# Nanobody variants against a Thermococcus CheC-like domain protein

The target was a CheC-like protein domain-containing protein from Thermococcus.

Target sequence: MRRVNLVRELLEIALRESLAKIDPSGKMELSEFRVISSSDLVIEGLLEGVSLVGFAIGEGPELIMAFDFENSSAIVSRLLKLKKTGILETYDIRDLMESLLREMGNVIAGQFASRLSNIMGYDLLPSVPFPIKTVDQLERILNFLGGGKRLPVFVGLVHDDHGSNLDVYIIPSAGFIEKLAEHPEPFRRTFRRSRGVEYAR

Starting nanobody, numbered sequentially along the chain: QVQLQESGGGLVQPGGSLRLSCAASGSVSSILEMGWYRQAPGKQRELVAAIDRGGTTSYADSVKGRFTISRDNAKNTVYLQMNSLKPEDTAVYYCTALTKYYMEDYWGQGTQVTVSS

In silico complex, binder last:
Amino acid sequence: MRRVNLVRELLEIALRESLAKIDPSGKMELSEFRVISSSDLVIEGLLEGVSLVGFAIGEGPELIMAFDFENSSAIVSRLLKLKKTGILETYDIRDLMESLLREMGNVIAGQFASRLSNIMGYDLLPSVPFPIKTVDQLERILNFLGGGKRLPVFVGLVHDDHGSNLDVYIIPSAGFIEKLAEHPEPFRRTFRRSRGVEYAR
Amino acid sequence: QVQLQESGGGLVQPGGSLRLSCAASGSVSSILEMGWYRQAPGKQRELVAAIDRGGTTSYADSVKGRFTISRDNAKNTVYLQMNSLKPEDTAVYYCTALTKYYMEDYWGQGTQVTVSS
């Protein structure tokens, strides 16, 4: 079994369980969970700009969790309409989006860190949120996490019943990927049905 | 806040050696990693070498075996020993420090390394 696919399966269940805890009614759901390379994320940032809200999890940190709204998100469209009608005339839409990402991200990252701590058997505490606003900043973080080498980046698409689409990026350090890949067999077996995807190139 | 002071750059012939130093001051307890990036004219900045709090090092492929990064924790100073220098190593070398709270990246003012052939 490929190490990246094993890590993907573990991180996916941690995120799904976190969302279920936050919203037992099932209004928030993870509709997609895939792997891209850190190079692909940088290229995306060069083409489209970078506007993420990040959380460091663990002291190393062991991973960075970052959030953005998908471009086609209903929340983005709704905010743009309110600005055109003058209702949000005094607010910068980017600042409001960042504020929403901080709030949503804080809740999700807190639960994810708690789930991951239970899985790993030691405490992994989330940081306060921090903005990631430039490709240079993003690249510096990725270089740190990967020790100068490419990393897998795990991408979740989270929908709610209000039409919001949230991109969740999970970026373990190279050292933490090794620890996740070595996790005990019983947890891995819950993901047998979803294996088969190597990782994105 | 973290402040970084580089020294040790200069002009050297191909095959020669230089040693760069970078002293950190200010909120040094928050530093997760220190390292060196370089930027040649008309090119993007690239990682050269880094050393984290635990002493783990990383290197760009282009410098492996020729450059060595080390740290003196008592002085909050990192060193880059550059051996077997090539004209392609000509660049401004920047010391950087990544801090833990906001994953903020601090940069020195840069020191020129010129390898003339």

Every structure and binding effect described here was computed rather than measured.

## Alanine 97 to glutamate and methionine 103 to isoleucine

Together, these CDR3 changes were predicted to impair binding. Ala97 had only grazed target Arg140, while Met103 had lain against target Ile64, Phe130, Ile141 and Phe144. The variant could not be placed reliably. Branched isoleucine may have fitted that hydrophobic patch less well than flexible methionine, but the new glutamate could also have been responsible. The starting design remained the parent sequence.

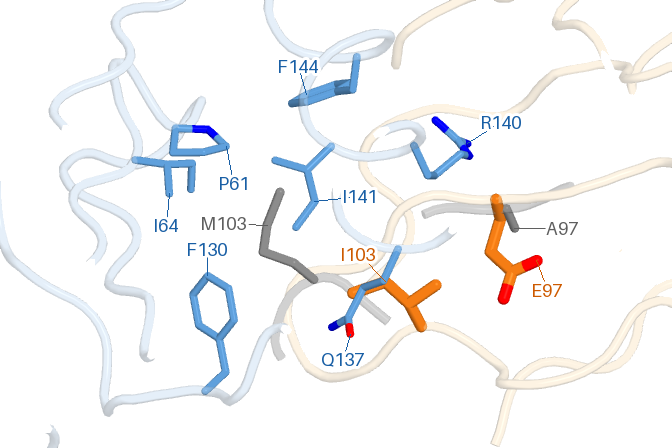
Methionine 103 to isoleucine and alanine 97 to glutamate, overlaid on the parent pose near target Ile64, Phe130 and Arg140, with old side chains gray, new ones orange and target residues blue. Dashes in these pictures mark polar contacts in a single prediction; the text counts only contacts that most of the models share.

## Glutamate 104 to alanine

Against the parent sequence, this CDR3 change likely tied on predicted binding. Neither glutamate nor alanine held a steady contact with the target, consistent with the charge contributing little here. The change was not kept.

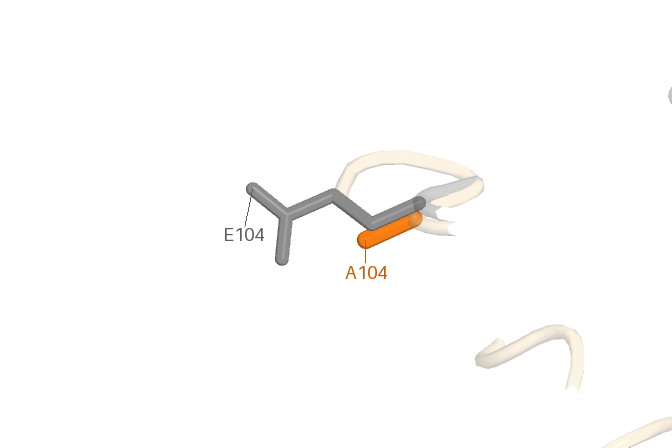
Glutamate 104 to alanine, with no target residue near enough to draw.

## Alanine 97 to proline and tyrosine 102 to histidine

Of the parent sequence and this double CDR3 variant, the parent was the better predicted binder. Tyr102 had rested on target Phe130, and Ala97 had been at the edge of target Arg140. No dependable pose emerged. Proline may have distorted the loop, or histidine may have weakened the aromatic contact. Both changes were dropped.

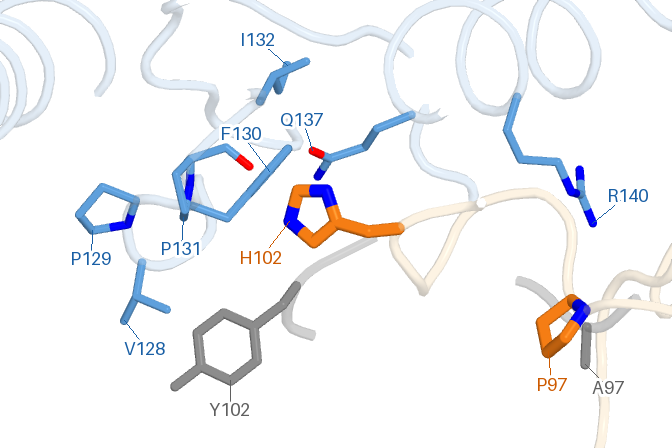
Alanine 97 to proline and tyrosine 102 to histidine, overlaid on the parent pose near target Phe130 and Arg140.

## Serine 58 to tyrosine and methionine 103 to isoleucine

With these changes, the nanobody was expected to bind more loosely. Ser58 in CDR2 had sat against target Gly147 and hydrogen-bonded to its backbone, an approach that a bulky ring might obstruct. The model gave no clear placement, and the pair was discarded. Ile103 had now appeared in two weaker variants, though never alone.

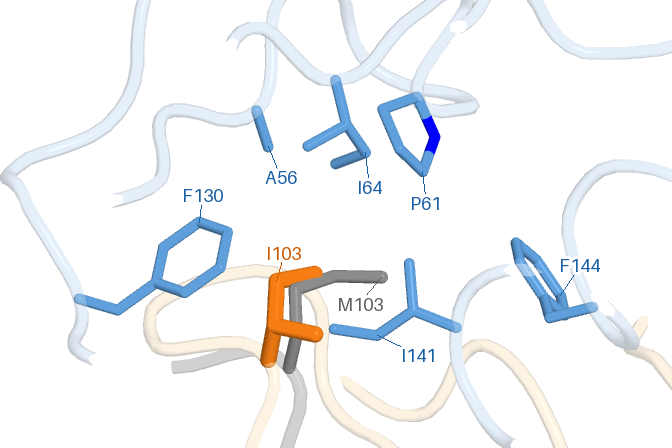
Methionine 103 to isoleucine beside target Ile64, Phe130, Ile141 and Phe144.

## Aspartate 105 to tyrosine

The computed effect of this CDR3 change was reduced binding. Asp105 had packed against target Arg140 and formed a salt bridge with it, whereas the tyrosine variant had no trustworthy pose. Lost charge, added bulk or both could have explained this. Aspartate stayed.

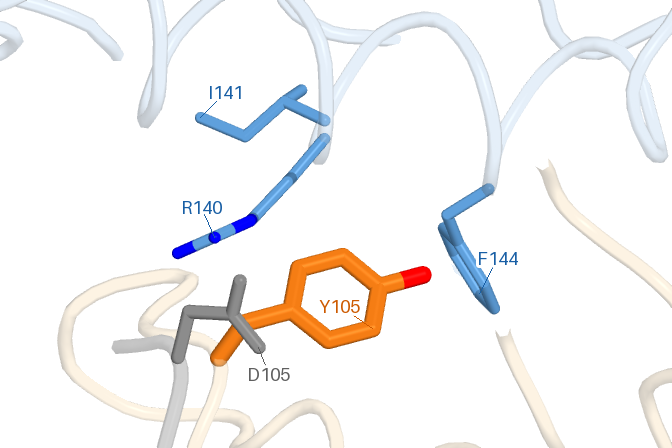
Aspartate 105 to tyrosine beside target Arg140, Ile141 and Phe144.

## Serine 58 to glycine

Introduced alone, this change was predicted to impair binding. Glycine lacked the hydroxyl with which Ser58 could bond to the backbone of target Gly147, and the complex became uncertain. With the tyrosine variant, this suggested that CDR2 needed a small polar side chain here, so serine was retained.

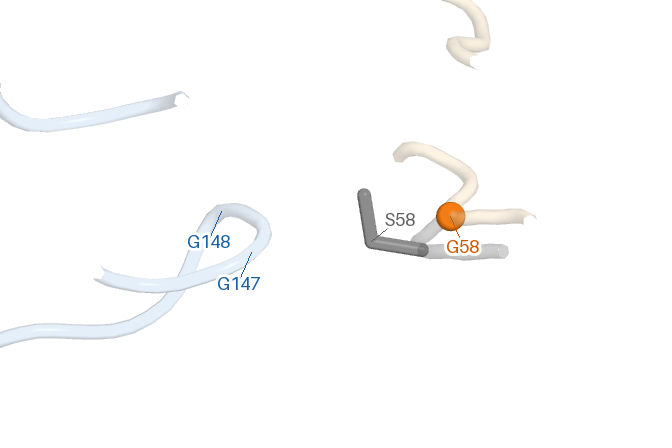
Serine 58 to glycine beside target Gly147 and Gly148.

## Threonine 96 to asparagine and leucine 98 to aspartate

Against the parent sequence, this CDR3 pair likely lost on predicted binding. Thr96 had hydrogen-bonded to target Arg140, and Leu98 had packed against that arginine and target Phe144. The variant found no convincing pose. Burying a carboxylate against an aromatic ring was a plausible cost, although asparagine may also have disturbed the hydrogen bond. Neither change was kept.

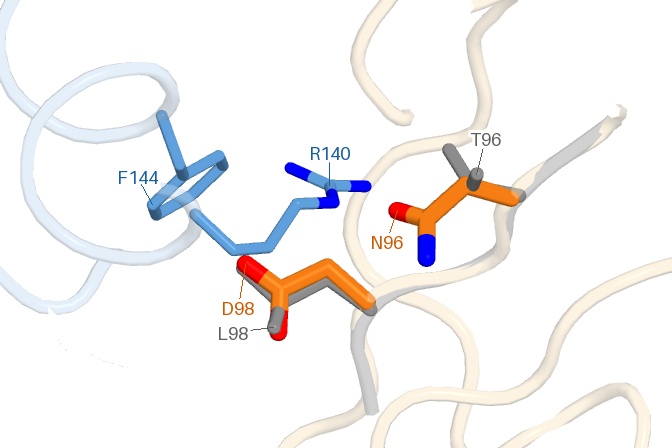
Threonine 96 to asparagine and leucine 98 to aspartate, overlaid on the parent pose near target Arg140 and Phe144.

## Leucine 32 to tryptophan and aspartate 105 to alanine

Between this variant and the parent sequence, the prediction favored the parent. Leu32 in CDR1 had leaned on target Phe144, where tryptophan may have been too large, and alanine could not reproduce the salt bridge from Asp105 to target Arg140. With no reliable pose and two changes, the cause was unresolved. The starting design remained the parent.

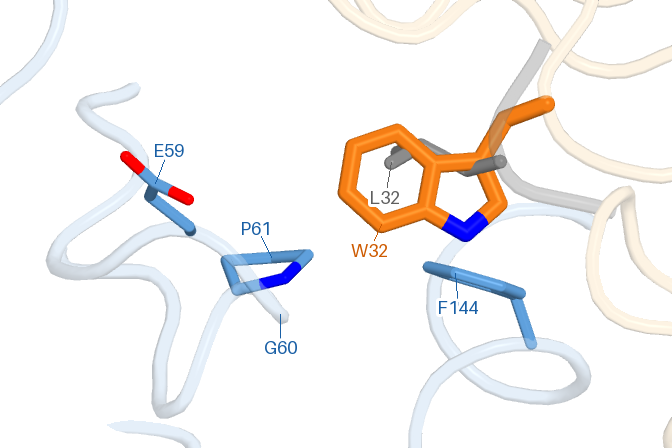
Leucine 32 to tryptophan beside target Glu59, Gly60, Pro61 and Phe144.

## Glutamate 33 to serine and tyrosine 102 to asparagine

With this pair, the nanobody was expected to bind more tightly. Glu33 in CDR1 had formed a salt bridge with target Arg140 and packed on target Phe144. Ser33 instead hydrogen-bonded to Arg140, including through backbone. Asn102 only brushed target Phe130 and Gln137, giving up the tyrosine's packing.

Elsewhere, binder Leu47 gained contact with target Asn143, binder Asp52 with target Phe144, and binder Leu98 with target Ile141. The smaller side chains may have let the surfaces settle closer, although neither change was tested alone. This variant became the parent sequence.

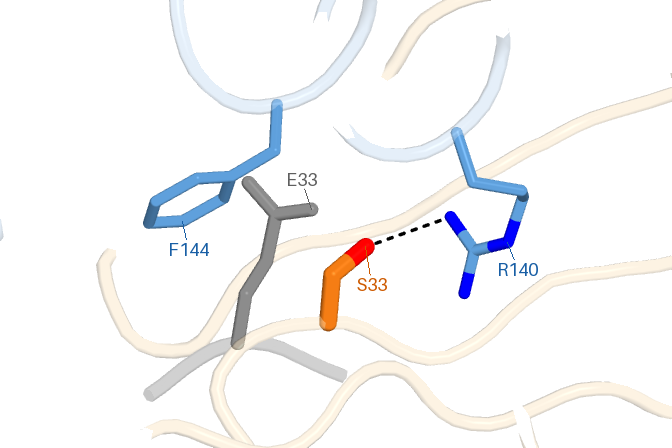
Glutamate 33 to serine beside target Arg140 and Phe144.

## Glutamate 104 to alanine alongside Ser33 and Asn102

This time, the computed effect of the change was improved binding. Glutamate and alanine both barely reached target Gln137, and the neighboring binder residue, Asp105, lost its salt bridge to target Arg140. The contacts did not explain the gain, but the earlier tie suggested that it depended on the surrounding sequence. Ala104 was carried forward.

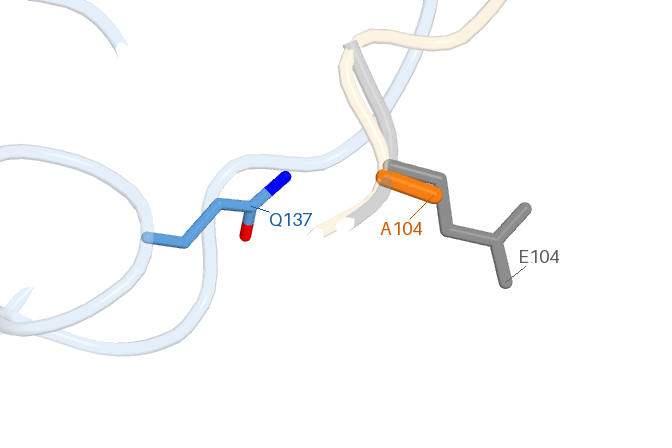
Glutamate 104 to alanine beside target Gln137.

## Lysine 100 to tyrosine

In this binder, the change was predicted to impair binding severely. Lys100 in CDR3 had formed a salt bridge with Glu59 in a target loop. Neutral tyrosine could not replace that pairing, which probably explained why the variant had no credible pose. Lysine stayed.

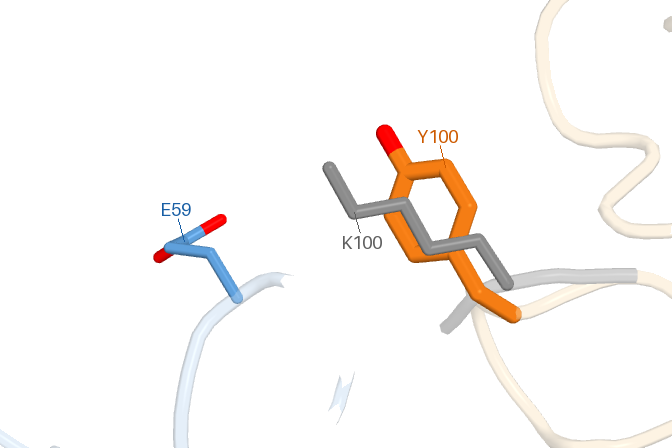
Lysine 100 to tyrosine, overlaid on the parent pose near target Glu59.

## Methionine 34 to threonine and glycine 54 to aspartate

Against the parent sequence, this pair likely won on predicted binding. Position 34 in CDR1 only skimmed target Arg140 before and after, and position 54 in CDR2 had no lasting target contact in either form. Any benefit may have been indirect, perhaps through loop shape, and could not be assigned to one change. Both entered the parent sequence.

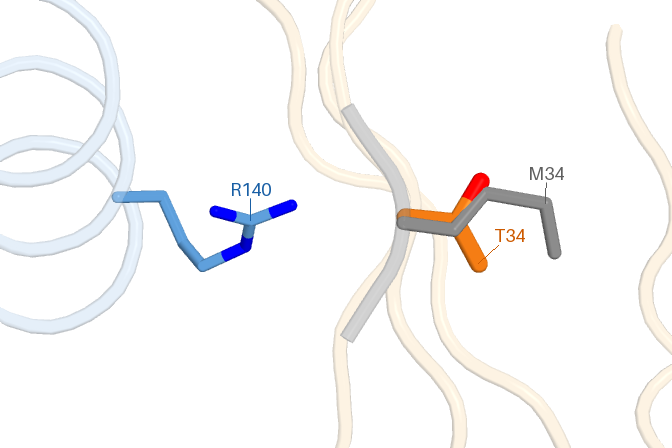
Methionine 34 to threonine beside target Arg140.

## Glycine 35 to arginine

Of the two sequences, the parent was by far the better predicted binder. Gly35 in CDR1 had lain just within reach of target Arg140, and the variant could not be positioned with confidence. A long, positive side chain there probably crowded and repelled the target's arginine. Glycine was retained.

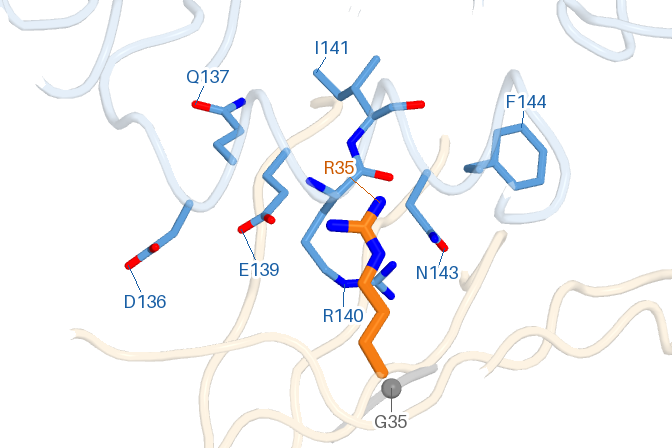
Glycine 35 to arginine, overlaid on the parent pose near target Arg140, Asn143 and Phe144.

## Tyrosine 101 to glutamine

With this CDR3 change, the nanobody was expected to bind more tightly. Tyr101 had made only glancing contact with target Phe130, and Gln101 made no steady contact at all. However, binder Asn102 now packed on Phe130, suggesting that removing the ring let its neighbor settle. This variant became the parent sequence.

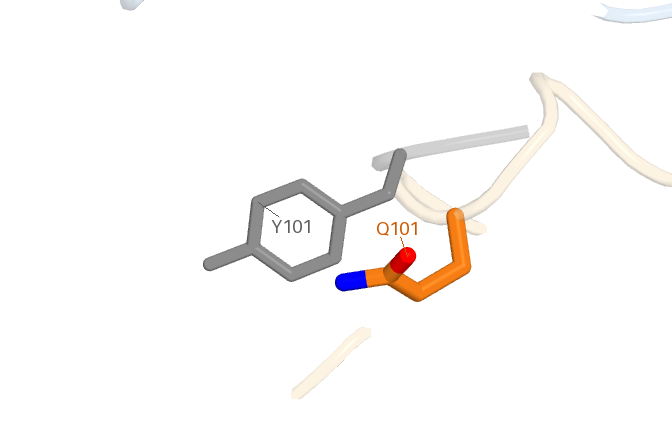
Tyrosine 101 to glutamine, with no target residue near enough to draw.

## Serine 58 to phenylalanine and leucine 98 to phenylalanine

The computed effect of this pair was sharply reduced binding. In the parent, Ser58 had hydrogen-bonded to target Asn143, and Leu98 had nestled against target Arg140, Ile141 and Phe144. The variant adopted a different pose in which neither phenylalanine held a steady contact. Either ring may have been too bulky for the original site, and both were rejected.

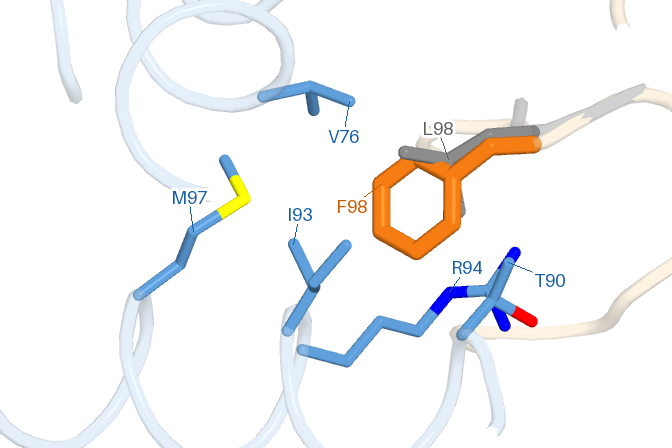
Leucine 98 to phenylalanine, with the old binder overlaid on the new pose near target Val76, Ile93, Arg94 and Met97.

## Aspartate 52 to asparagine and methionine 103 to valine

Together, these changes were predicted to impair binding greatly. Asp52 in CDR2 had packed on target Phe144, while Asn52 only grazed it and target Gly60. Met103 had spanned target Pro61, Ile64, Phe130 and Ile141, with a backbone hydrogen bond to target Gln137. Val103 reached only target Arg140 and Ile141.

The pose shifted. Binder Leu32 moved from target Phe144 to Glu59 and Pro61, while binder Ser33 exchanged its hydrogen bonds to target Arg140 for packing on Phe144. Valine was probably too short for the patch, though asparagine may have contributed. The parent sequence was kept.

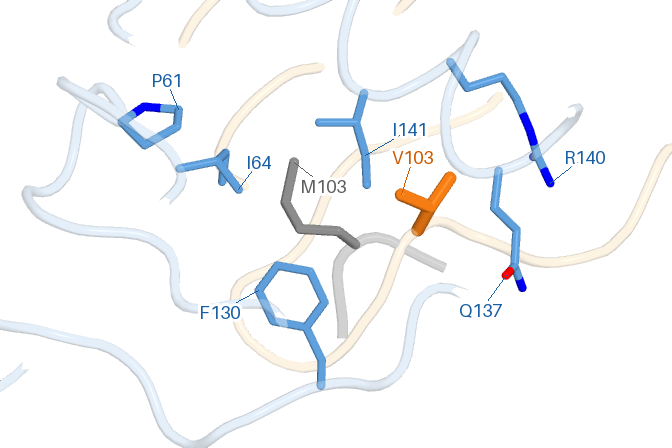
Methionine 103 to valine beside target Pro61, Ile64, Phe130, Arg140 and Ile141.

## Leucine 98 to threonine

Against the parent sequence, this change likely lost by a wide margin on predicted binding, and it was dropped. Leu98 had covered target Arg140, Ile141 and Phe144, whereas the shorter, more polar threonine yielded no reliable pose. With the aspartate and phenylalanine variants, this pointed to a need for a medium-sized aliphatic side chain.

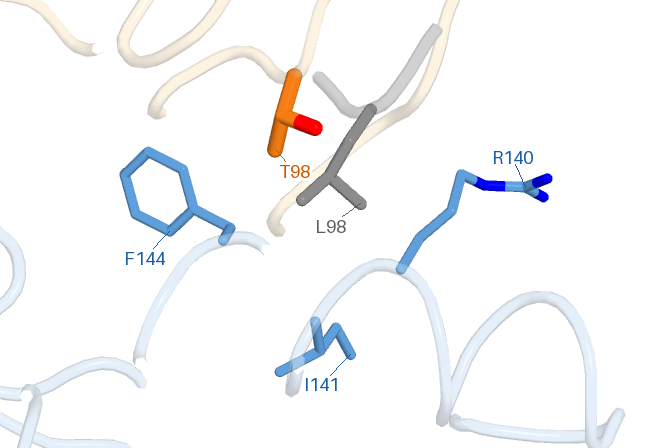
Leucine 98 to threonine beside target Arg140, Ile141 and Phe144.

## The resulting design and the target's preferences

The best design carried Ser33, Thr34, Asp54, Gln101, Asn102 and Ala104. It had a confidently modelled interface and was predicted to bind far better than the starting nanobody.

Final sequence: QVQLQESGGGLVQPGGSLRLSCAASGSVSSILSTGWYRQAPGKQRELVAAIDRDGTTSYADSVKGRFTISRDNAKNTVYLQMNSLKPEDTAVYYCTALTKQNMADYWGQGTQVTVSS

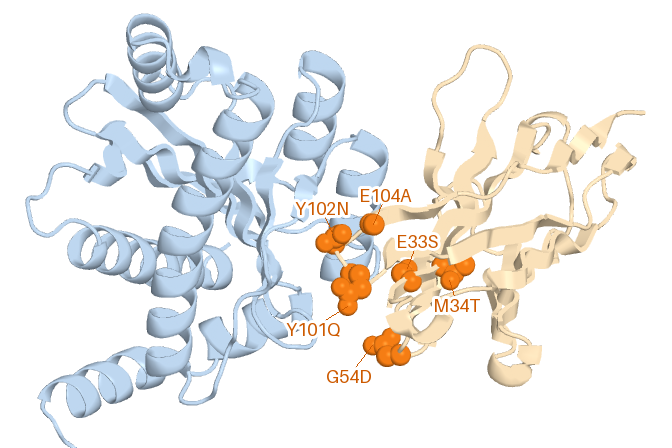
The final complex, with the target pale blue, the binder pale orange and side chains that differ from the start as orange spheres.

The predictions favored a binder built around the target helix carrying Arg140, Ile141, Asn143 and Phe144. Binder Leu98 supplied aliphatic packing on that helix, while long, flexible Met103 reached across to target Pro61, Ile64 and Phe130. Binder Leu32 and Asp52 flanked target Phe144, and binder Asn102 rested on target Phe130.

Small hydroxyl side chains suited the polar contacts, with binder Ser33 and Thr96 bonding to target Arg140 and binder Ser58 to target Asn143. A positive charge at binder position 100 was favored opposite target Glu59. The framework also took part: Tyr37 bonded to target Glu139 and packed on Arg140, Leu47 met target Asn143, and Arg45 and Trp107 engaged target Asp136 by salt bridge and packing, respectively. Salt bridges to target Arg140 appeared dispensable, since the improving designs gave up both.

The predictions argued against arginine at binder position 35, threonine at 98, glycine at 58 and tyrosine at 100 or 105. Aromatics at 32, 58 or 98, replacements for Ala97 and branched residues at 103 also fared poorly, though only in paired changes. The favored course was to preserve Leu98, Lys100 and Met103 and seek gains around them, mostly with smaller side chains.